Scientist: The surface this nanobody covers is a strand near the target's N-terminus, a neighbouring helix and the adjoining loops. The target is an anti-sigma factor antagonist from Oceanospirillales, possibly just one domain of it.

Target sequence: MALELYLEEYHELAVITLEGALLASNADYLQNAVTLLLEDGYSRIVIDCEDLISMNSDGLAVLSDLVRELSSRESEGRLVLCNVSTRIRGLIHLSGLDQFLETVSGKNHAIDRVMH

Starting nanobody: QVQLQESGGGLVQAGGSLTLSCAVSGLRSRPLATGWFRQAPGKEREFVAAILVFAGSTYYTDSVKGRFTISRDNAKNTVFLQMNSLKPEDTAVYYCAAPRRFRADLPFDEDNYEYWGQGTQVTVSS

Predicted complex (target, then binder):
């Protein structure tokens, strides 16, 4: 039921790996982590969902807010999710967020997408 | 080759103050959290304080609330534990620790922390 985060920082890219459940009680930490990375000059964010088991409407709201924040950055903002389970992809689709939120099949593919 | 290095320990009179420092090196990224634990002779290691680096949230065990303050310096990737109004019962080896994967709802749990320093002795005399 808890959320675990793992962070990797590269020259211009940050990769956040999520494990567990993205819920109201922990969604702030993901939001805060991405916001502070953006303030520090990162504009290329990959969120790896390989071990993300579940997400609720608060988790979807955080992803929506992050997409809006990054898309308002005209020059370089990119957010890509990878390894999203079928269940979570369905939630993203039903909410309509898939029109704005890019998902790809694997971590290396996501890294490639944000770098181009 | 993650390394955590504590400093600032020593001998101090009851009622006195010390500042402990924890420097983290060798991580690919800044730590998501830093915690302080302590172990008195013959006792199990216990949680003292933690700071969640991105959120700035701080947590303290009850016996140190109001006396100890955890803080960090982003520029130096260093975390501090300011210890005021020290008591003989605060005598212990103090360890800093950092997670590899972090659970924000479990800052008190020793198992949340994978990387540990060697410890620094704090001795509070009567």

Colleague: All structures and binding outcomes here are computed, not measured. Numbering runs sequentially along each chain, with no antibody scheme. Each trial mutates the binder and is compared with the working design, the best so far.

Scientist: In the binder's CDR1 loop, Arg28 rests on target Tyr10, and Leu32 on Leu5 and Leu7. In CDR3, Asp105 grazes target Ala2. What's the likely effect of Arg28→Lys, Leu32→Ile and Asp105→Ser?

Colleague: Likely a loss in binding. No reliable pose emerges, so the new contacts are unknown. Isoleucine branches nearer the backbone and may fit the target's leucines less well.

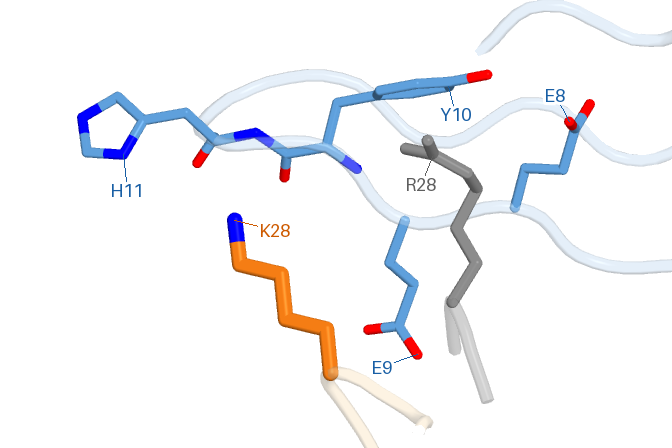
Arg28→Lys overlaid on the earlier pose near target Glu9 and Tyr10, with the old side chain gray, the new orange and target residues blue. Throughout, dashed lines are the polar contacts of just the one model drawn; only those that persist from model to model count as bonds in the text.

Scientist: Binder Arg30 forms salt bridges with target Glu9 and Asp40. Phe102, in CDR3, pairs its backbone with target Leu5 and lies against Tyr29. Does combining Arg30→Gln, Phe102→Arg and Arg28→Lys leave binding unchanged?

Colleague: No, predicted binding goes down sharply, and the pose is uncertain. Glutamine cannot form salt bridges and arginine is a poor stand-in for an aromatic ring, so either could contribute.

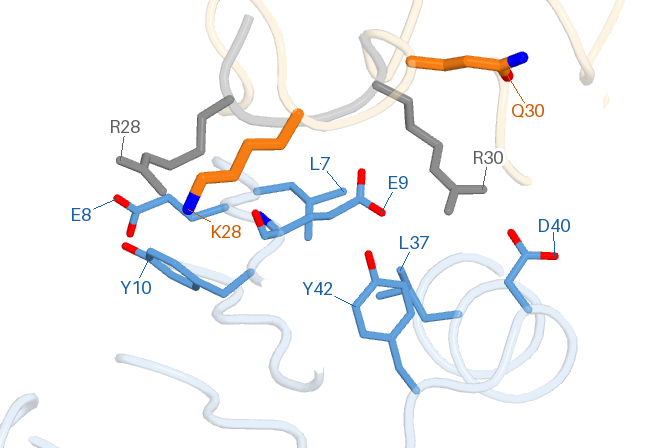
Arg30→Gln and Arg28→Lys overlaid on the earlier pose near target Glu9, Tyr10 and Asp40.

Scientist: Binder Ala55, in CDR2, brushes target Tyr29 and Asn32. What happens if we go with Ala55→Asp, Arg28→Tyr and Arg30→Ile?

Colleague: Predicted binding gets much weaker, with no dependable pose. Removing both arginines probably suits this acidic stretch of the target poorly.

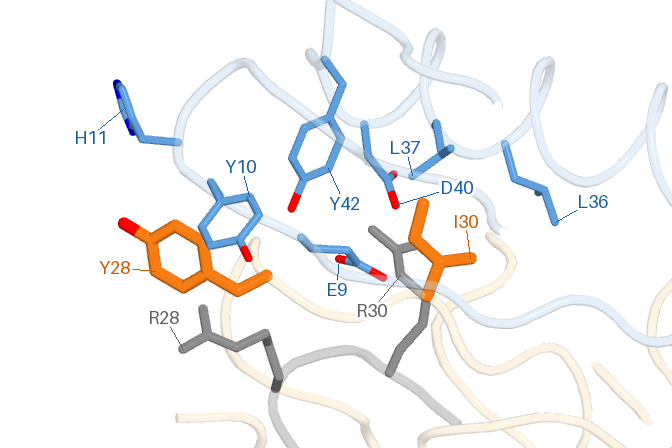
Arg30→Ile and Arg28→Tyr near target Glu9, Tyr10 and Asp40.

Scientist: Binder Leu52, in CDR2, joins Phe102 against target Tyr29. What's the likely effect of Leu52→Thr, Phe102→Gln and Arg28→His?

Colleague: Likely a loss. The placement is unclear, but two of Tyr29's hydrophobic partners become polar, which may leave its ring poorly covered.

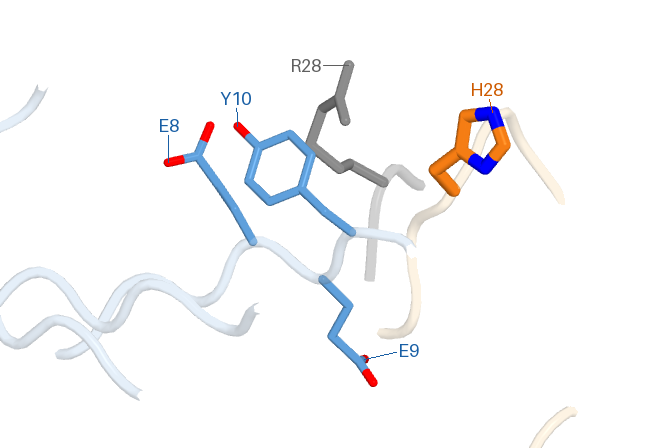
Arg28→His overlaid on the earlier pose near target Glu8, Glu9 and Tyr10.

Scientist: Binder Phe54 contacts Tyr29 and Ala33 on the target's helix. Arg101, in CDR3, lies on target Tyr6 and pairs with Glu19. Do Phe54→Trp, Arg101→Tyr and Asp105→Ser leave binding unchanged?

Colleague: No, modelled binding goes down, without a trustworthy pose. Tryptophan may be too bulky there, and tyrosine gives up the charge facing Glu19.

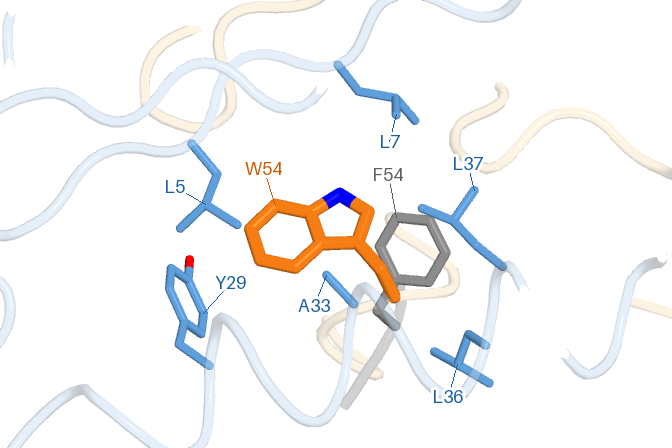
Phe54→Trp near target Leu7, Tyr29, Ala33 and Leu36.

Scientist: Binder Ala104, in CDR3, also touches target Tyr29. What happens with Ala104→Val, Phe54→Val and Arg101→Tyr?

Colleague: Binding is predicted to get far weaker, and no pose is convincing. With tryptophan and valine both in losing variants, position 54 may favor phenylalanine's size, though both also carry Arg101→Tyr.

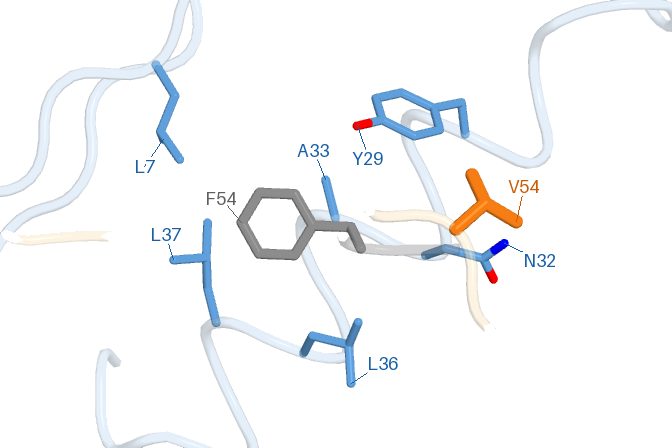
Phe54→Val overlaid on the earlier pose near target Tyr29, Ala33 and Leu36.

Scientist: Binder Arg103, in CDR3, lies against target Glu4. What's the likely effect of Arg103→Leu, Arg28→Leu and Leu32→Ile?

Colleague: Likely a large loss, with the pose unresolved. Trading two arginines for leucines probably weakens attraction to the target's glutamate-rich strand.

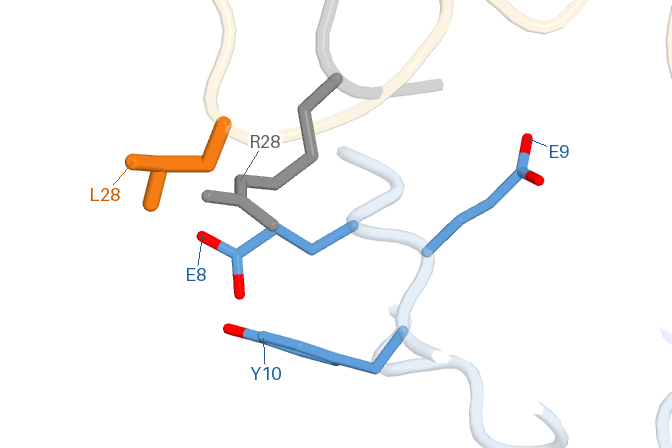
Arg28→Leu near target Glu8, Glu9 and Tyr10.

Scientist: Binder Arg100, in CDR3, only skims target Leu5 and Tyr6. Does Arg100→Asn, with Arg30→Asn and Arg101→Phe, leave binding unchanged?

Colleague: No, expected binding falls steeply, and the binder has no clear placement. The charges that paired with target Glu9, Asp40 and Glu19 vanish together, a plausible cause.

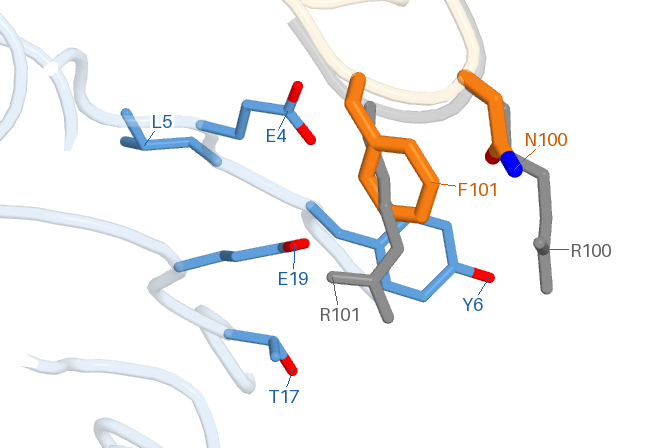
Arg101→Phe and Arg100→Asn overlaid on the earlier pose near target Glu4, Tyr6 and Glu19.

Scientist: Binder Ser29, in CDR1, hydrogen-bonds to the backbone of target Leu7 and touches Glu8. What happens with Ser29→Arg, Arg101→Met and Asp105→Asn?

Colleague: Predicted binding gets much weaker, with no reliable pose. A short hydroxyl can tuck against a strand's backbone where arginine may not fit, despite its suitable charge.

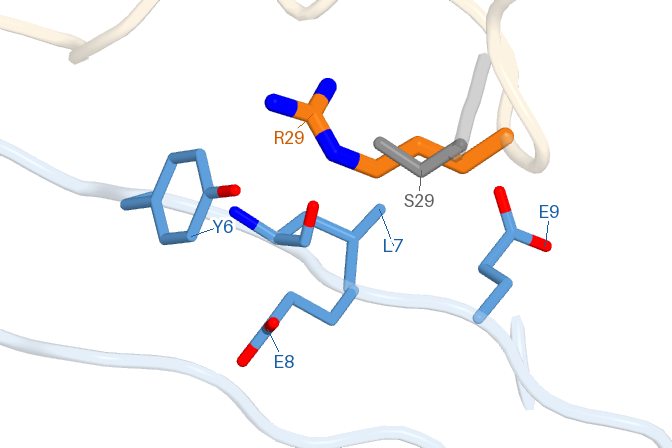
Ser29→Arg overlaid on the earlier pose near target Leu7, Glu8 and Glu9.

Scientist: Binder Thr34 has no consistent target contact, while Arg28 still rests on target Tyr10 and Ala104 on Tyr29. What's the likely effect of Arg28→His, Thr34→Met and Ala104→Pro?

Colleague: Likely a large gain, and this becomes the working design. Pro104 contacts target Leu5 as well as Tyr29, His28 merely grazes Glu9, and Met34 has no steady partner. Elsewhere, binder Ser29 gains a hydrogen bond to target Glu9's backbone, Arg101 reaches Glu4, and Asp105 hydrogen-bonds to Ser25. Proline may stiffen CDR3 while adding hydrophobic contact, but no mutation can take sole credit.

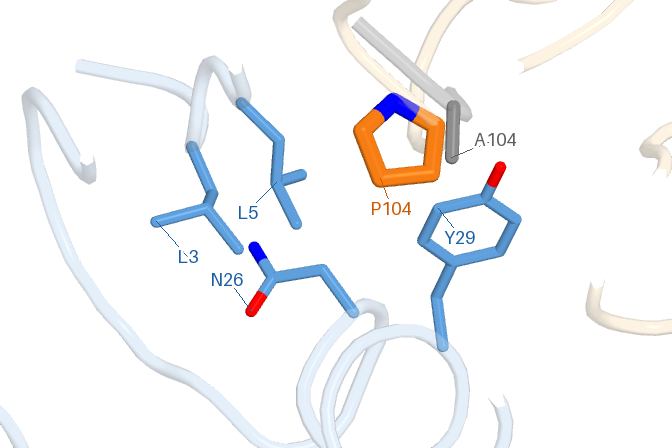
Ala104→Pro near target Leu3, Leu5, Asn26 and Tyr29.

Scientist: In this working design, binder Ala55 sits against target Tyr29, Arg100 lies on Tyr6, and Arg30 keeps its salt bridges. Do Arg30→Thr, Ala55→Asp and Arg100→Lys leave binding unchanged?

Colleague: No, predicted binding goes down sharply. Thr30 hydrogen-bonds to target Glu9, but the salt bridges are gone. Asp55 just brushes Asn32, and Lys100 stays on Tyr6. Binder Phe54 gains contact with target Asn32, while Ser29 loses its bond to Glu9 and Leu32 lets go of Tyr29. A short, neutral side chain at 30 probably anchors CDR1 less firmly.

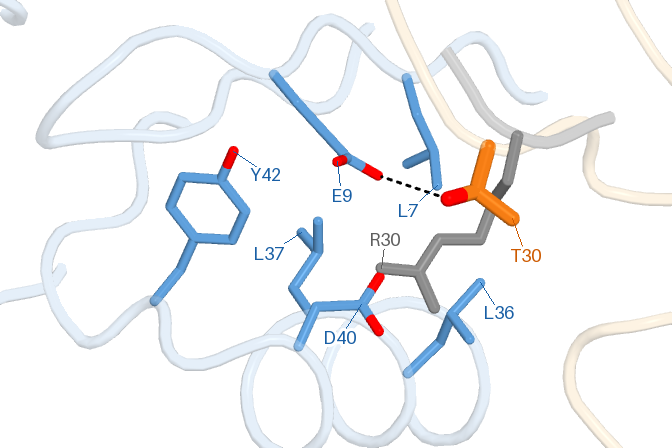
Arg30→Thr near target Glu9, Asp40 and Tyr42.

Scientist: Binder Leu52 still touches target Tyr29. What happens if we go with Leu52→Val, alongside Arg30→Thr and Arg100→Lys?

Colleague: Modelled binding gets far weaker, and the binder shifts. Thr30 makes only a backbone hydrogen bond to target Asp40, Val52 has no steady contact, and Lys100 skims the strand. Binder Phe54 picks up target Asn32, but Ser29 loses its bonds to Leu7 and Glu9. Shortening positions 30 and 52 may loosen the hold on strand and helix at once.

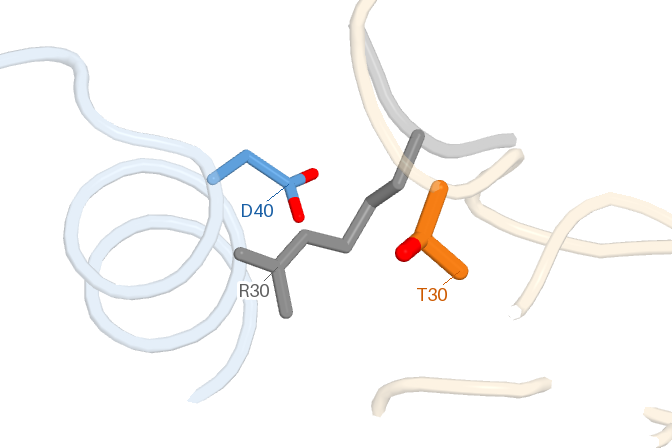
Arg30→Thr near target Asp40, with the old binder overlaid on the new pose.

Scientist: Binder Pro31, in CDR1, makes no lasting target contact. What's the likely effect of Pro31→Gln with Arg30→Thr and Arg100→Lys?

Colleague: Likely a large loss, with an uncertain pose. Besides forfeiting the salt bridges, the loop loses a proline that may hold its shape.

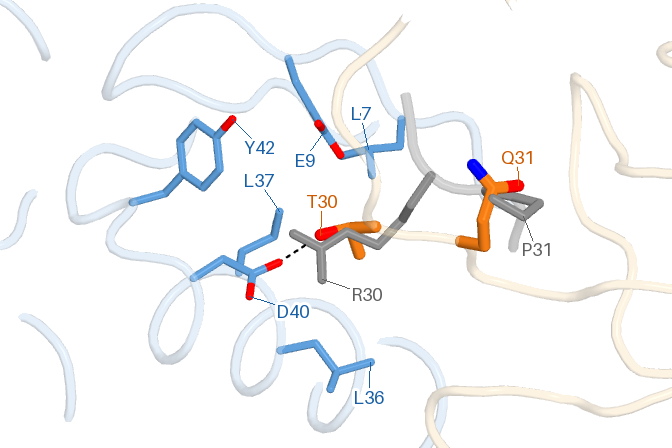
Arg30→Thr and Pro31→Gln near target Glu9, Leu36 and Asp40.

Scientist: Binder Leu32 now touches target Leu5, Leu7 and Tyr29. Leu52 meets Tyr29, and Phe54 spans Leu7, Tyr29, Ala33, Leu36 and Leu37. Do Leu32→Met, Leu52→Tyr and Phe54→Tyr leave binding unchanged?

Colleague: No, computed binding drops steeply, and no pose is credible. Extra bulk may crowd this hydrophobic patch, and a buried hydroxyl is costly without a partner.

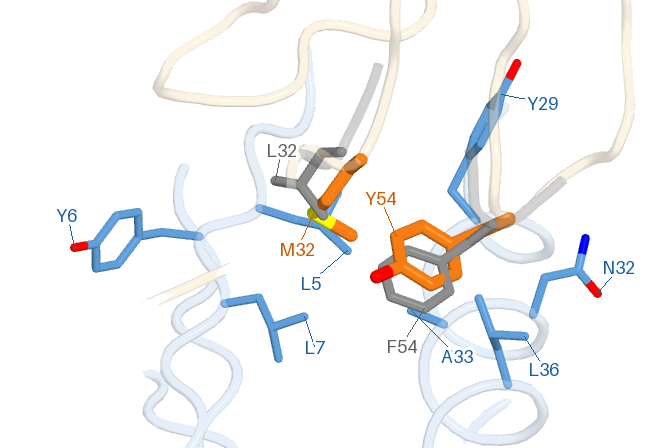
Phe54→Tyr and Leu32→Met near target Leu5, Leu7, Tyr29 and Leu36.

Scientist: Binder Asp105 now touches target Ala2 and hydrogen-bonds to Ser25 and Asn26. His28 grazes target Glu9, and Arg100 lies on Tyr6. What happens with His28→Tyr, Arg100→Phe and Asp105→Thr?

Colleague: Predicted binding gets much weaker, with no settled pose. Threonine may not reproduce aspartate's hydrogen bonds, and losing the charge at 100 could also matter.

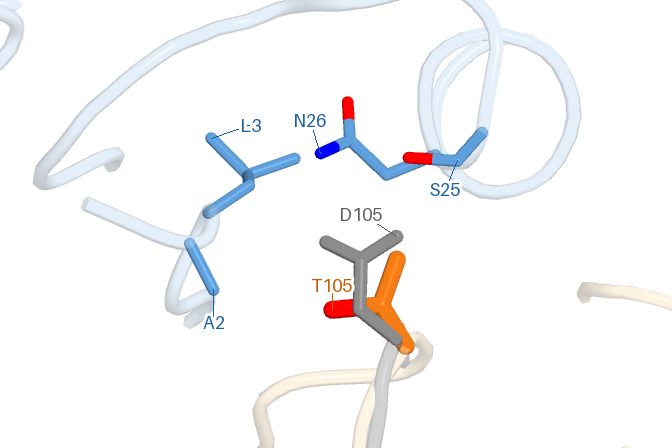
Asp105→Thr overlaid on the earlier pose near target Ala2, Ser25 and Asn26.

Scientist: Binder Leu52 and Ala55 both contact target Tyr29. What's the likely effect of Leu52→Pro, Ala55→Asn and Arg30→Thr?

Colleague: Likely a large loss, with the placement in doubt. Arg30's charge is missing again, and proline could distort CDR2.

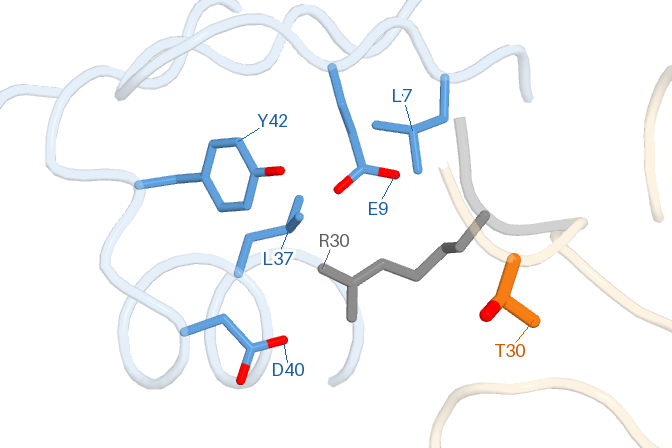
Arg30→Thr overlaid on the earlier pose near target Glu9, Asp40 and Tyr42.

Scientist: Binder Phe108, in CDR3, has no consistent target contact, unlike Ala55 on Tyr29 and Arg100 on Tyr6. Do Ala55→Asp, Arg100→Lys and Phe108→Gly leave binding unchanged?

Colleague: No, predicted binding goes up, and this becomes the working design. Asp55 touches target Tyr29 and Asn32, Lys100 stays on Tyr6, and Gly108 has no steady partner. The backbones of binder Val53 and Phe54 gain hydrogen bonds to target Tyr29, while Leu32 leaves Leu7. CDR2 may sit more snugly, though the contacts don't explain Gly108's role. Asp55 and Lys100 fared badly together alongside Thr30, which points to Arg30's importance without isolating it.

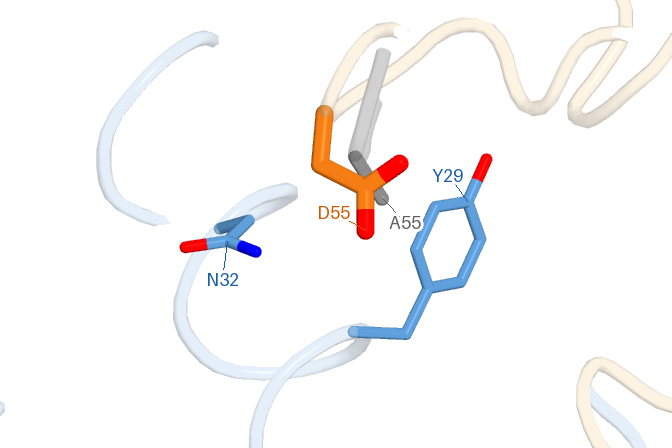
Ala55→Asp near target Tyr29 and Asn32.

Scientist: Which design is best overall?

Colleague: This one, with a confidently modelled interface and far better predicted binding than the start. It carries Arg28→His, Thr34→Met, Ala55→Asp, Arg100→Lys, Ala104→Pro and Phe108→Gly.

Final sequence: QVQLQESGGGLVQAGGSLTLSCAVSGLHSRPLAMGWFRQAPGKEREFVAAILVFDGSTYYTDSVKGRFTISRDNAKNTVFLQMNSLKPEDTAVYYCAAPKRFRPDLPGDEDNYEYWGQGTQVTVSS

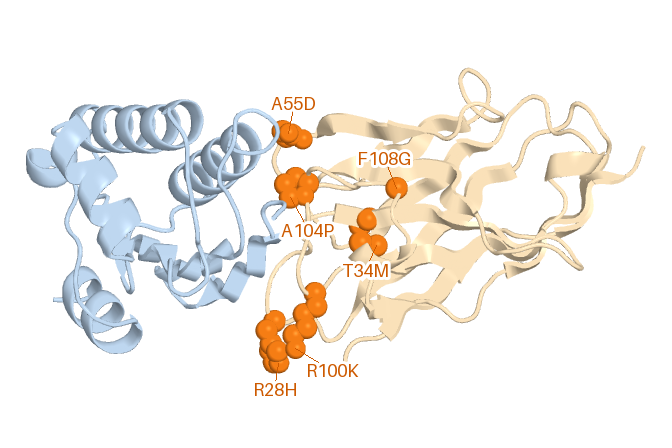
The whole final complex, target pale blue and binder pale orange, with side chains that differ from the start as orange spheres.

Scientist: So what does this target want from a binder?

Colleague: The predictions favor a hydrophobic cluster around target Tyr29 and the nearby leucines, supplied by binder Leu32, Leu52, Phe54, Phe102 and Pro104, with Asp55 at its rim. They favor arginine at binder position 30 to reach target Glu9 and Asp40, as every variant lacking it has much weaker predicted binding.

Along the target's strand, they favor a small hydroxyl at binder 29, backbone pairing from 102 and long, positive side chains at 100, 101 and 103. Binder Asp105 suits the polar loop at target Ser25 and Asn26.

Since mutations always come in groups, single positions remain inferences. Still, the predictions argue against stripping charge from binder 30 or 101, resizing the hydrophobic side chains at 52 and 54, or putting polar ones in place of Leu52 and Phe102.